# Shaping a nanobody against the RNase P protein

The target is the protein component of ribonuclease P, the enzyme that trims precursor tRNAs, from Escherichia coli O6:H1. The binding site spans a helix, neighbouring strands and nearby loops, with hydrophobic side chains bordered by basic ones.

Target sequence: MVKLAFPRELRLLTPSQFTFVFQQPQRAGTPQITILGRLNSLGHPRIGLTVAKKNVRRAHERNRIKRLTRESFRLRQHELPAMDFVVVAKKGVADLDNRALSEALEKLWRRHCRLARGP

Starting nanobody (VHH): EVQLVESGGGLVQPGRSLTLSCAASGFTDGPPFMGWYRQAPGKQRELVAAIFDSIIYYADSVKGRFTISRDNAKNSIYLQMNSLRPEDTALYYCAAMPFTRRDEGEYWGQGTQVTVSS

All structures and outcomes described here come from computation, and none has been measured. Numbering is sequential along each chain and follows no antibody scheme.

At the start, the binder's F33 (CDR1), F52 (CDR2), M97 and F99 (both CDR3) surround target F22, whose backbone hydrogen-bonds to framework Y37. Binder E104 and E106 form salt bridges with target K90 and R27, respectively. Each round makes replacements in the incumbent, the best binder so far, and is judged against it.

## Round 1: T100Y + R101V

What happens when CDR3 takes T100Y + R101V? The pair is predicted to weaken binding greatly. Binder T100 only grazes target K90, while R101 rests against target P31; after the change, the nanobody cannot be placed reliably. Either added bulk or the missing arginine could be responsible.

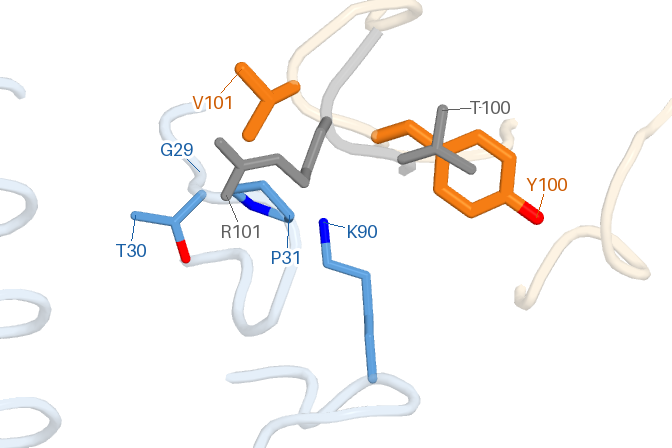
T100Y + R101V near target G29, T30, P31 and K90, with the old binder laid onto the new pose, old side chains gray, new ones orange and target residues blue. Each close-up shows one of several predicted models, with close polar atoms joined by dashes; the discussion ignores those that don't recur across predictions.

## Round 2: I56Y + E104H

How does the starting design respond to I56Y + E104H? These replacements are predicted to destabilize the complex severely. CDR2 position 56 skims target P15 either way. In CDR3, H104 hydrogen-bonds to target K90 but lacks the glutamate's salt bridge and its contacts with target T34. Losing an acid beside a lysine is a plausible cost, though it is not tested alone.

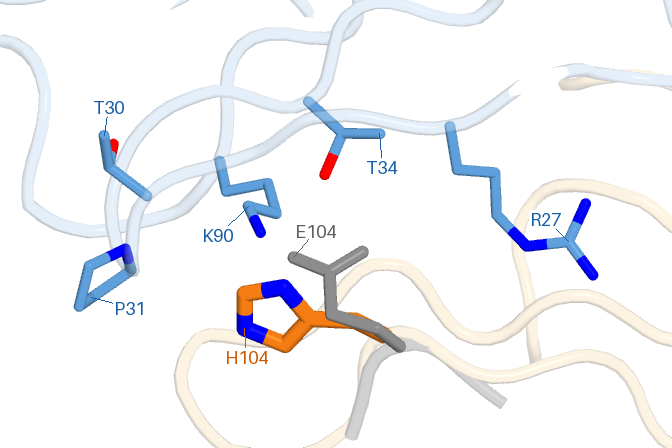
E104H beside target R27, T34 and K90.

## Round 3: D53T + R101T

Do threonines suit CDR2 and CDR3, as in D53T + R101T? They are predicted to weaken binding, so the starting design stays. Binder position 53 remains peripheral, while T101 only brushes target P31, where the arginine lay snugly. Binder E104 also loses its hydrogen bond to target T34, suggesting a less well seated CDR3.

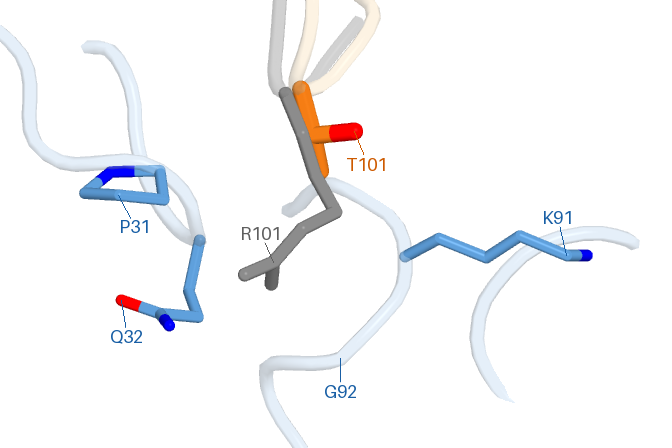
R101T near target P31, Q32 and K91.

## Round 4: E104D + G105Y

What comes of E104D + G105Y in CDR3? This pair is predicted to strengthen binding and is carried forward. D104 retains the glutamate's contacts with target T34 and K90, adding a salt bridge and a backbone hydrogen bond to target R27. The shorter acid seems to fit between the basic residues. Y105 hardly meets R27, like the glycine before it, but could restrain the loop, so neither replacement earns sole credit.

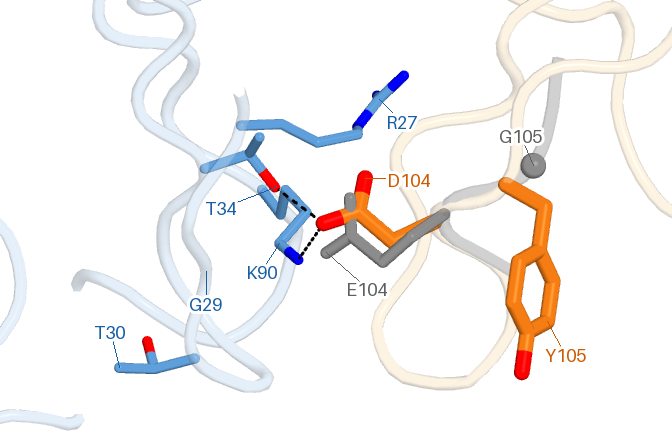
E104D + G105Y among target R27, T34 and K90.

## Round 5: Y57H

Does Y57H suit the part of CDR2 facing the helix? It is predicted to leave binding about the same and is not kept. Histidine preserves the tyrosine's packing with target S16 and T19, reaches P15 and hydrogen-bonds to T19. Meanwhile binder D104 loses its salt bridge to target R27, perhaps cancelling the gains.

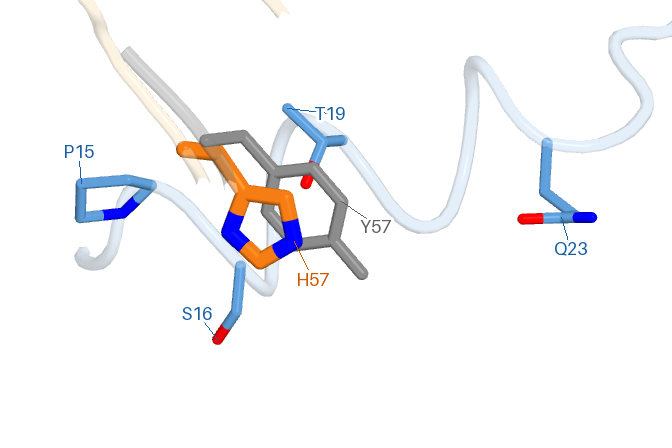
Y57H against target P15, S16, T19 and Q23.

## Round 6: R101Y

And an aromatic ring in CDR3, through R101Y? This is predicted to destabilize the complex greatly. Tyrosine extends the arginine's contact with target P31 to G29 and T30, but the whole binder shifts, and its Y37 and M97 lose their hold on target F22. The local gain appears to come at the expense of the central contacts.

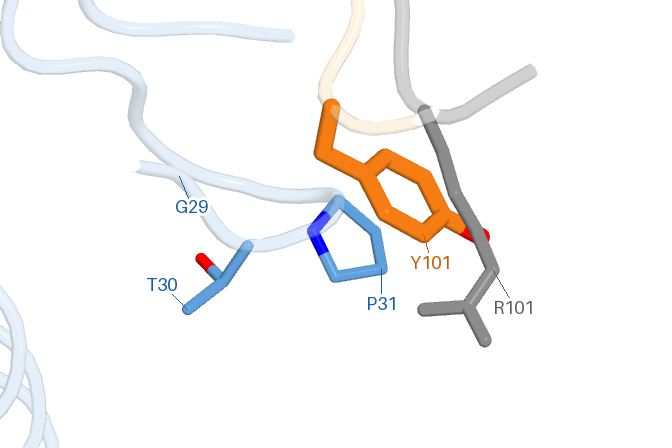
R101Y by target G29, T30 and P31, with the old binder laid onto the new pose.

## Round 7: R101I + Y105D

How does CDR3 fare with R101I + Y105D? Binding is predicted to weaken sharply. In the incumbent, R101 leans on target P31 and Y105 grazes target R27; the variant has no dependable pose. The result fits a preference for arginine at 101, although the new acid may contribute.

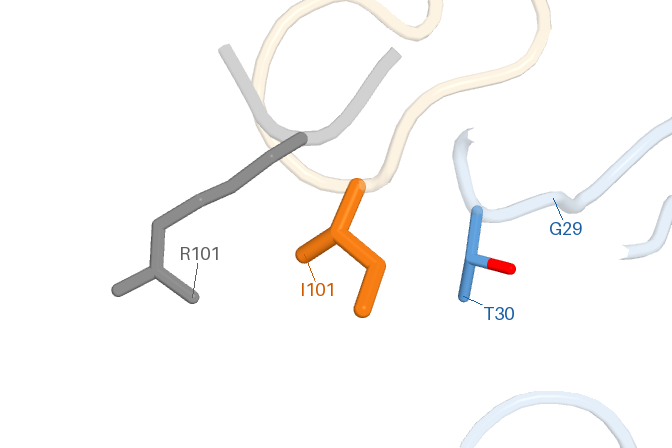
R101I near target G29 and T30, with the old binder superimposed on the new pose.

## Round 8: M97G

What if M97G removes a CDR3 side chain? The replacement is predicted to destabilize the complex severely. Methionine lies against target F22, and with glycine no convincing arrangement emerges. Glycine probably leaves a gap beside the ring and may also loosen the loop.

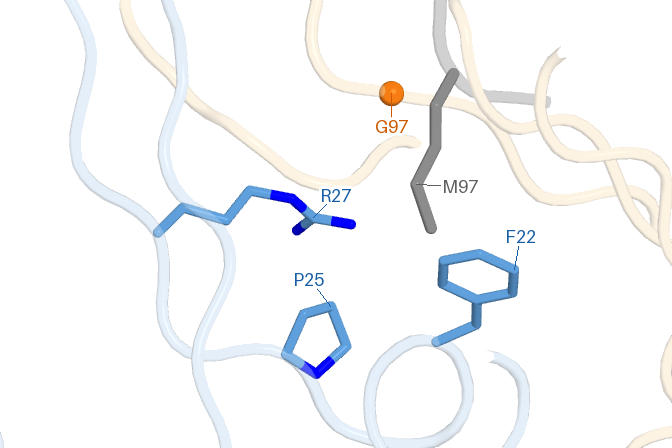
M97G beside target F22, P25 and R27.

## Round 9: P32D + S54T

What do P32D + S54T bring to CDR1 and CDR2? Together they are predicted to weaken binding greatly. D32 forms a salt bridge with target K54, which proline only brushed, while binder position 54 has no lasting contact either way. However, binder Y37 and M97 disengage from target F22. Proline's rigidity may help position the residues around that ring.

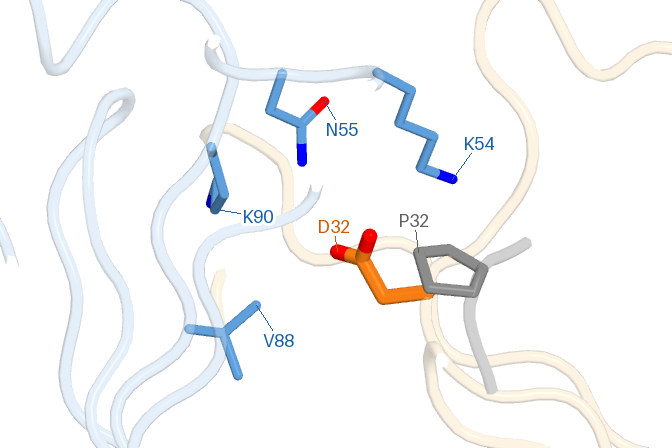
P32D near target K54, V88 and K90.

## Round 10: P32D + F52V

How about the same acid in P32D + F52V? This combination is predicted to destabilize the complex greatly. Binder P32 sits at the margin, but F52 covers target F22, T50 and V88. Valine is probably too short to span that patch, though the variant's placement is too uncertain to show it and P32D may share the blame.

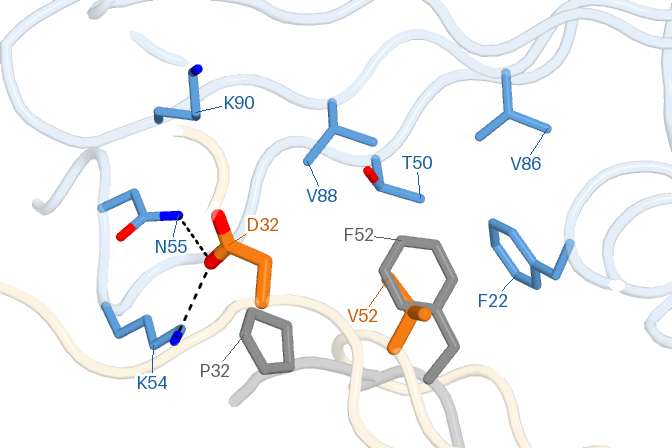
P32D + F52V with target F22, T50, K54 and V88.

## Round 11: I56L + T100D

Do the edges of CDR2 and CDR3 respond to I56L + T100D? The pair is predicted to weaken binding. Before and after, these positions only skim target P15 and K90, respectively, and the new acid forms no salt bridge. Binder E106 stops packing against target R27, but the contacts offer no clear explanation.

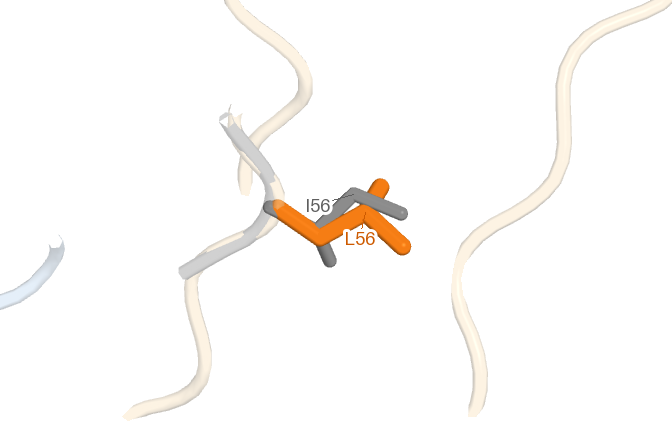
I56L, with no target residue close enough to draw.

## Round 12: P32D + D104E

What follows from P32D + D104E, which restores the longer CDR3 acid? Binding is predicted to weaken sharply. D32 again pairs with target K54, but E104 keeps only the backbone hydrogen bond to target R27, giving up the aspartate's salt bridges and its contacts with target T34. Binder Y37 also releases the backbone of target F22. Either replacement could contribute.

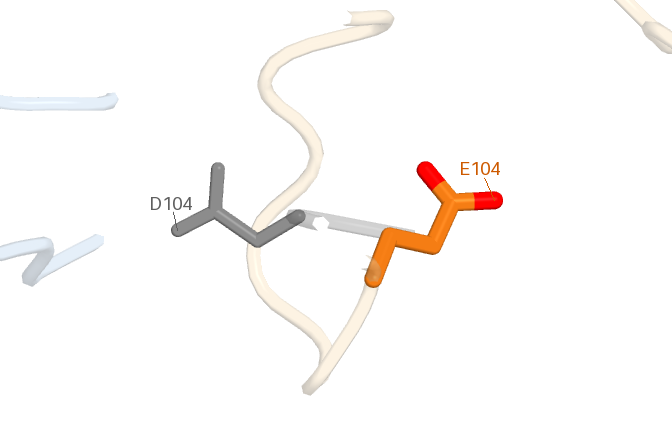
D104E, with the old binder laid onto the new pose and no target residue near enough to draw.

## Round 13: F52D + D53Y

Can ring and acid trade places in CDR2 through F52D + D53Y? The exchange is predicted to destabilize the complex severely. Binder F52 nestles against target F22, T50 and V88, while D53 grazes target A52 and K54; afterwards, no trustworthy pose remains. Burying a charge on that largely nonpolar patch is likely to be costly.

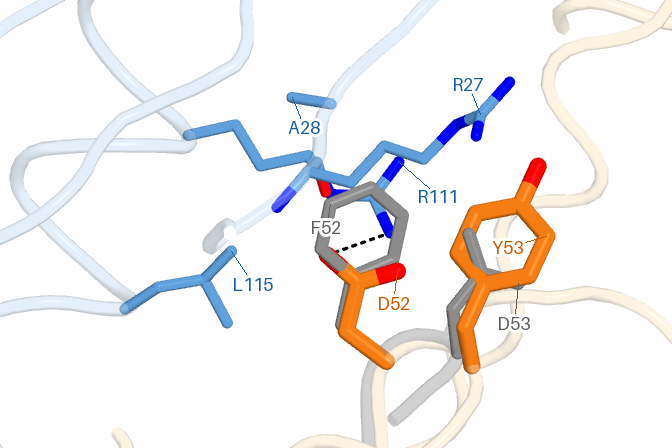
F52D + D53Y with target R27, A28, R111 and L115, the old binder laid onto the new pose.

## Round 14: F33W

Is there room in CDR1 for F33W? The larger ring is predicted to stabilize the complex, and this design becomes the incumbent. Tryptophan meets target F22 as phenylalanine did. Nearby, binder G30 gains a backbone hydrogen bond to target N55, and binder P31 settles against target A52. Such gains may outweigh the losses, which include the bond from binder Y37 to target F22.

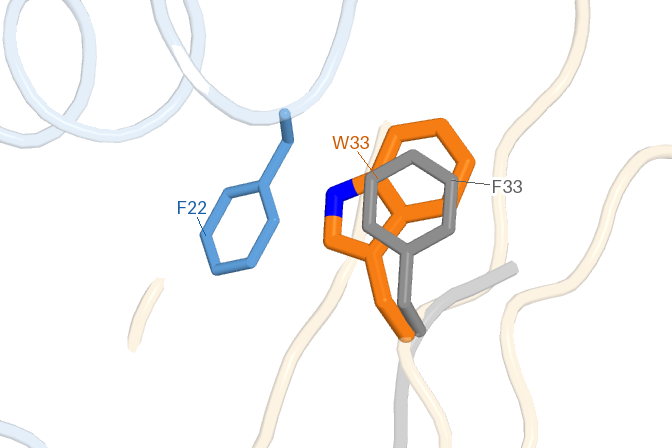
F33W against target F22.

## Round 15: W33F + Y57L

What if W33F + Y57L reverses that step and puts leucine in CDR2? The pair is predicted to strengthen binding slightly and is kept. F33 still meets target F22. Where tyrosine lay on target S16 and T19, L57 contacts P15, T19 and F22, and binder Y37 regains its hydrogen bond. Only Y57L separates this design from the round 4 incumbent, which suggests that leucine better fits the helix's nonpolar surface.

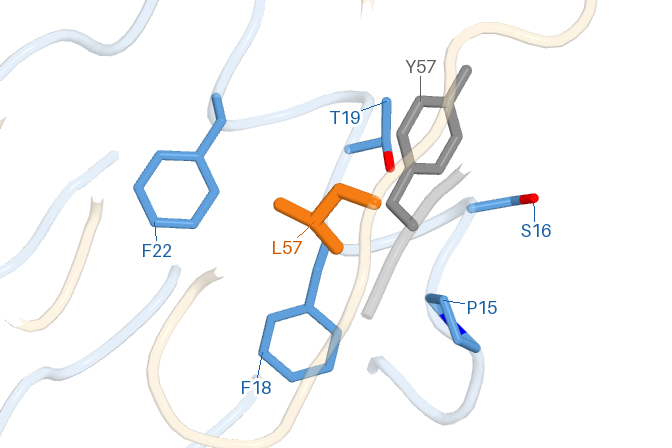
Y57L beside target P15, T19 and F22.

## Round 16: F99T + T100V

How does CDR3 handle F99T + T100V? These replacements are predicted to weaken binding greatly and are dropped. Binder F99 spreads over target T34, L36, V88 and K90, whereas T100 merely brushes K90. The variant cannot be positioned with confidence, plausibly because a small, polar threonine cannot replace the ring, though the valine's effect is not separated.

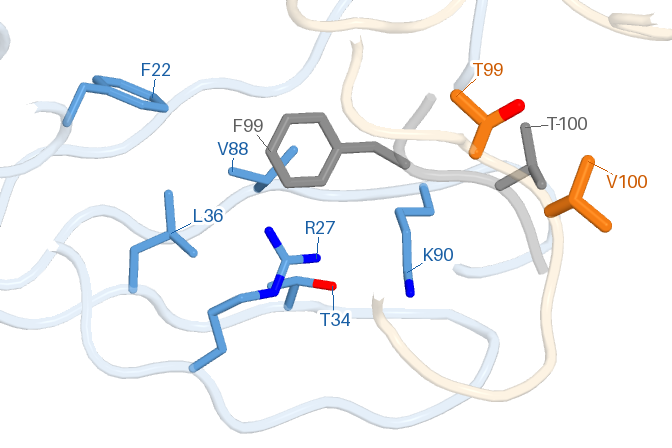
F99T + T100V near target T34, L36, V88 and K90.

## The resulting design and what the target wants

The best design comes from round 15 and carries Y57L + E104D + G105Y. Together, these replacements are predicted to strengthen binding greatly over the start, with a confidently modelled interface.

Final sequence: EVQLVESGGGLVQPGRSLTLSCAASGFTDGPPFMGWYRQAPGKQRELVAAIFDSIILYADSVKGRFTISRDNAKNSIYLQMNSLRPEDTALYYCAAMPFTRRDDYEYWGQGTQVTVSS

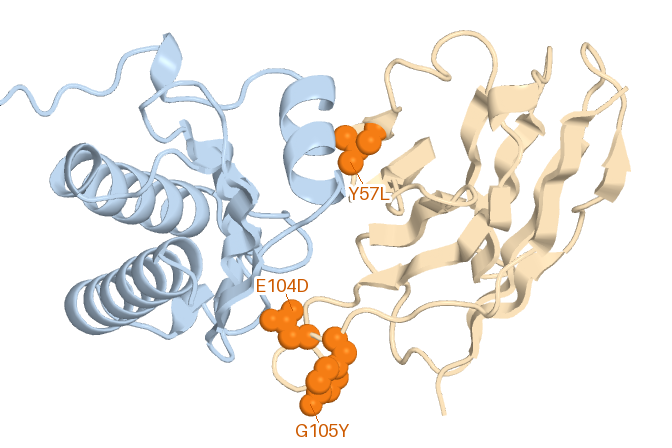
The whole final complex, with the target pale blue, the binder pale orange and the side chains of Y57L + E104D + G105Y as orange spheres.

The predictions favor a hydrophobic enclosure for target F22: an aromatic ring at binder position 33, phenylalanine at 52, leucine at 57 and methionine at 97, with F99 covering the adjacent strands. At the basic rim, they favor aspartate at 104, tested alongside Y105, to reach target R27 and K90, with binder E106 also pairing with R27.

They also favor keeping binder R101 and P32, since every variant replacing either fares worse, although only R101 is tested alone. Small or polar residues in the hydrophobic center are disfavored, and a new salt bridge or extra packing at the edge does not compensate when binder Y37 and M97 both pull away from target F22.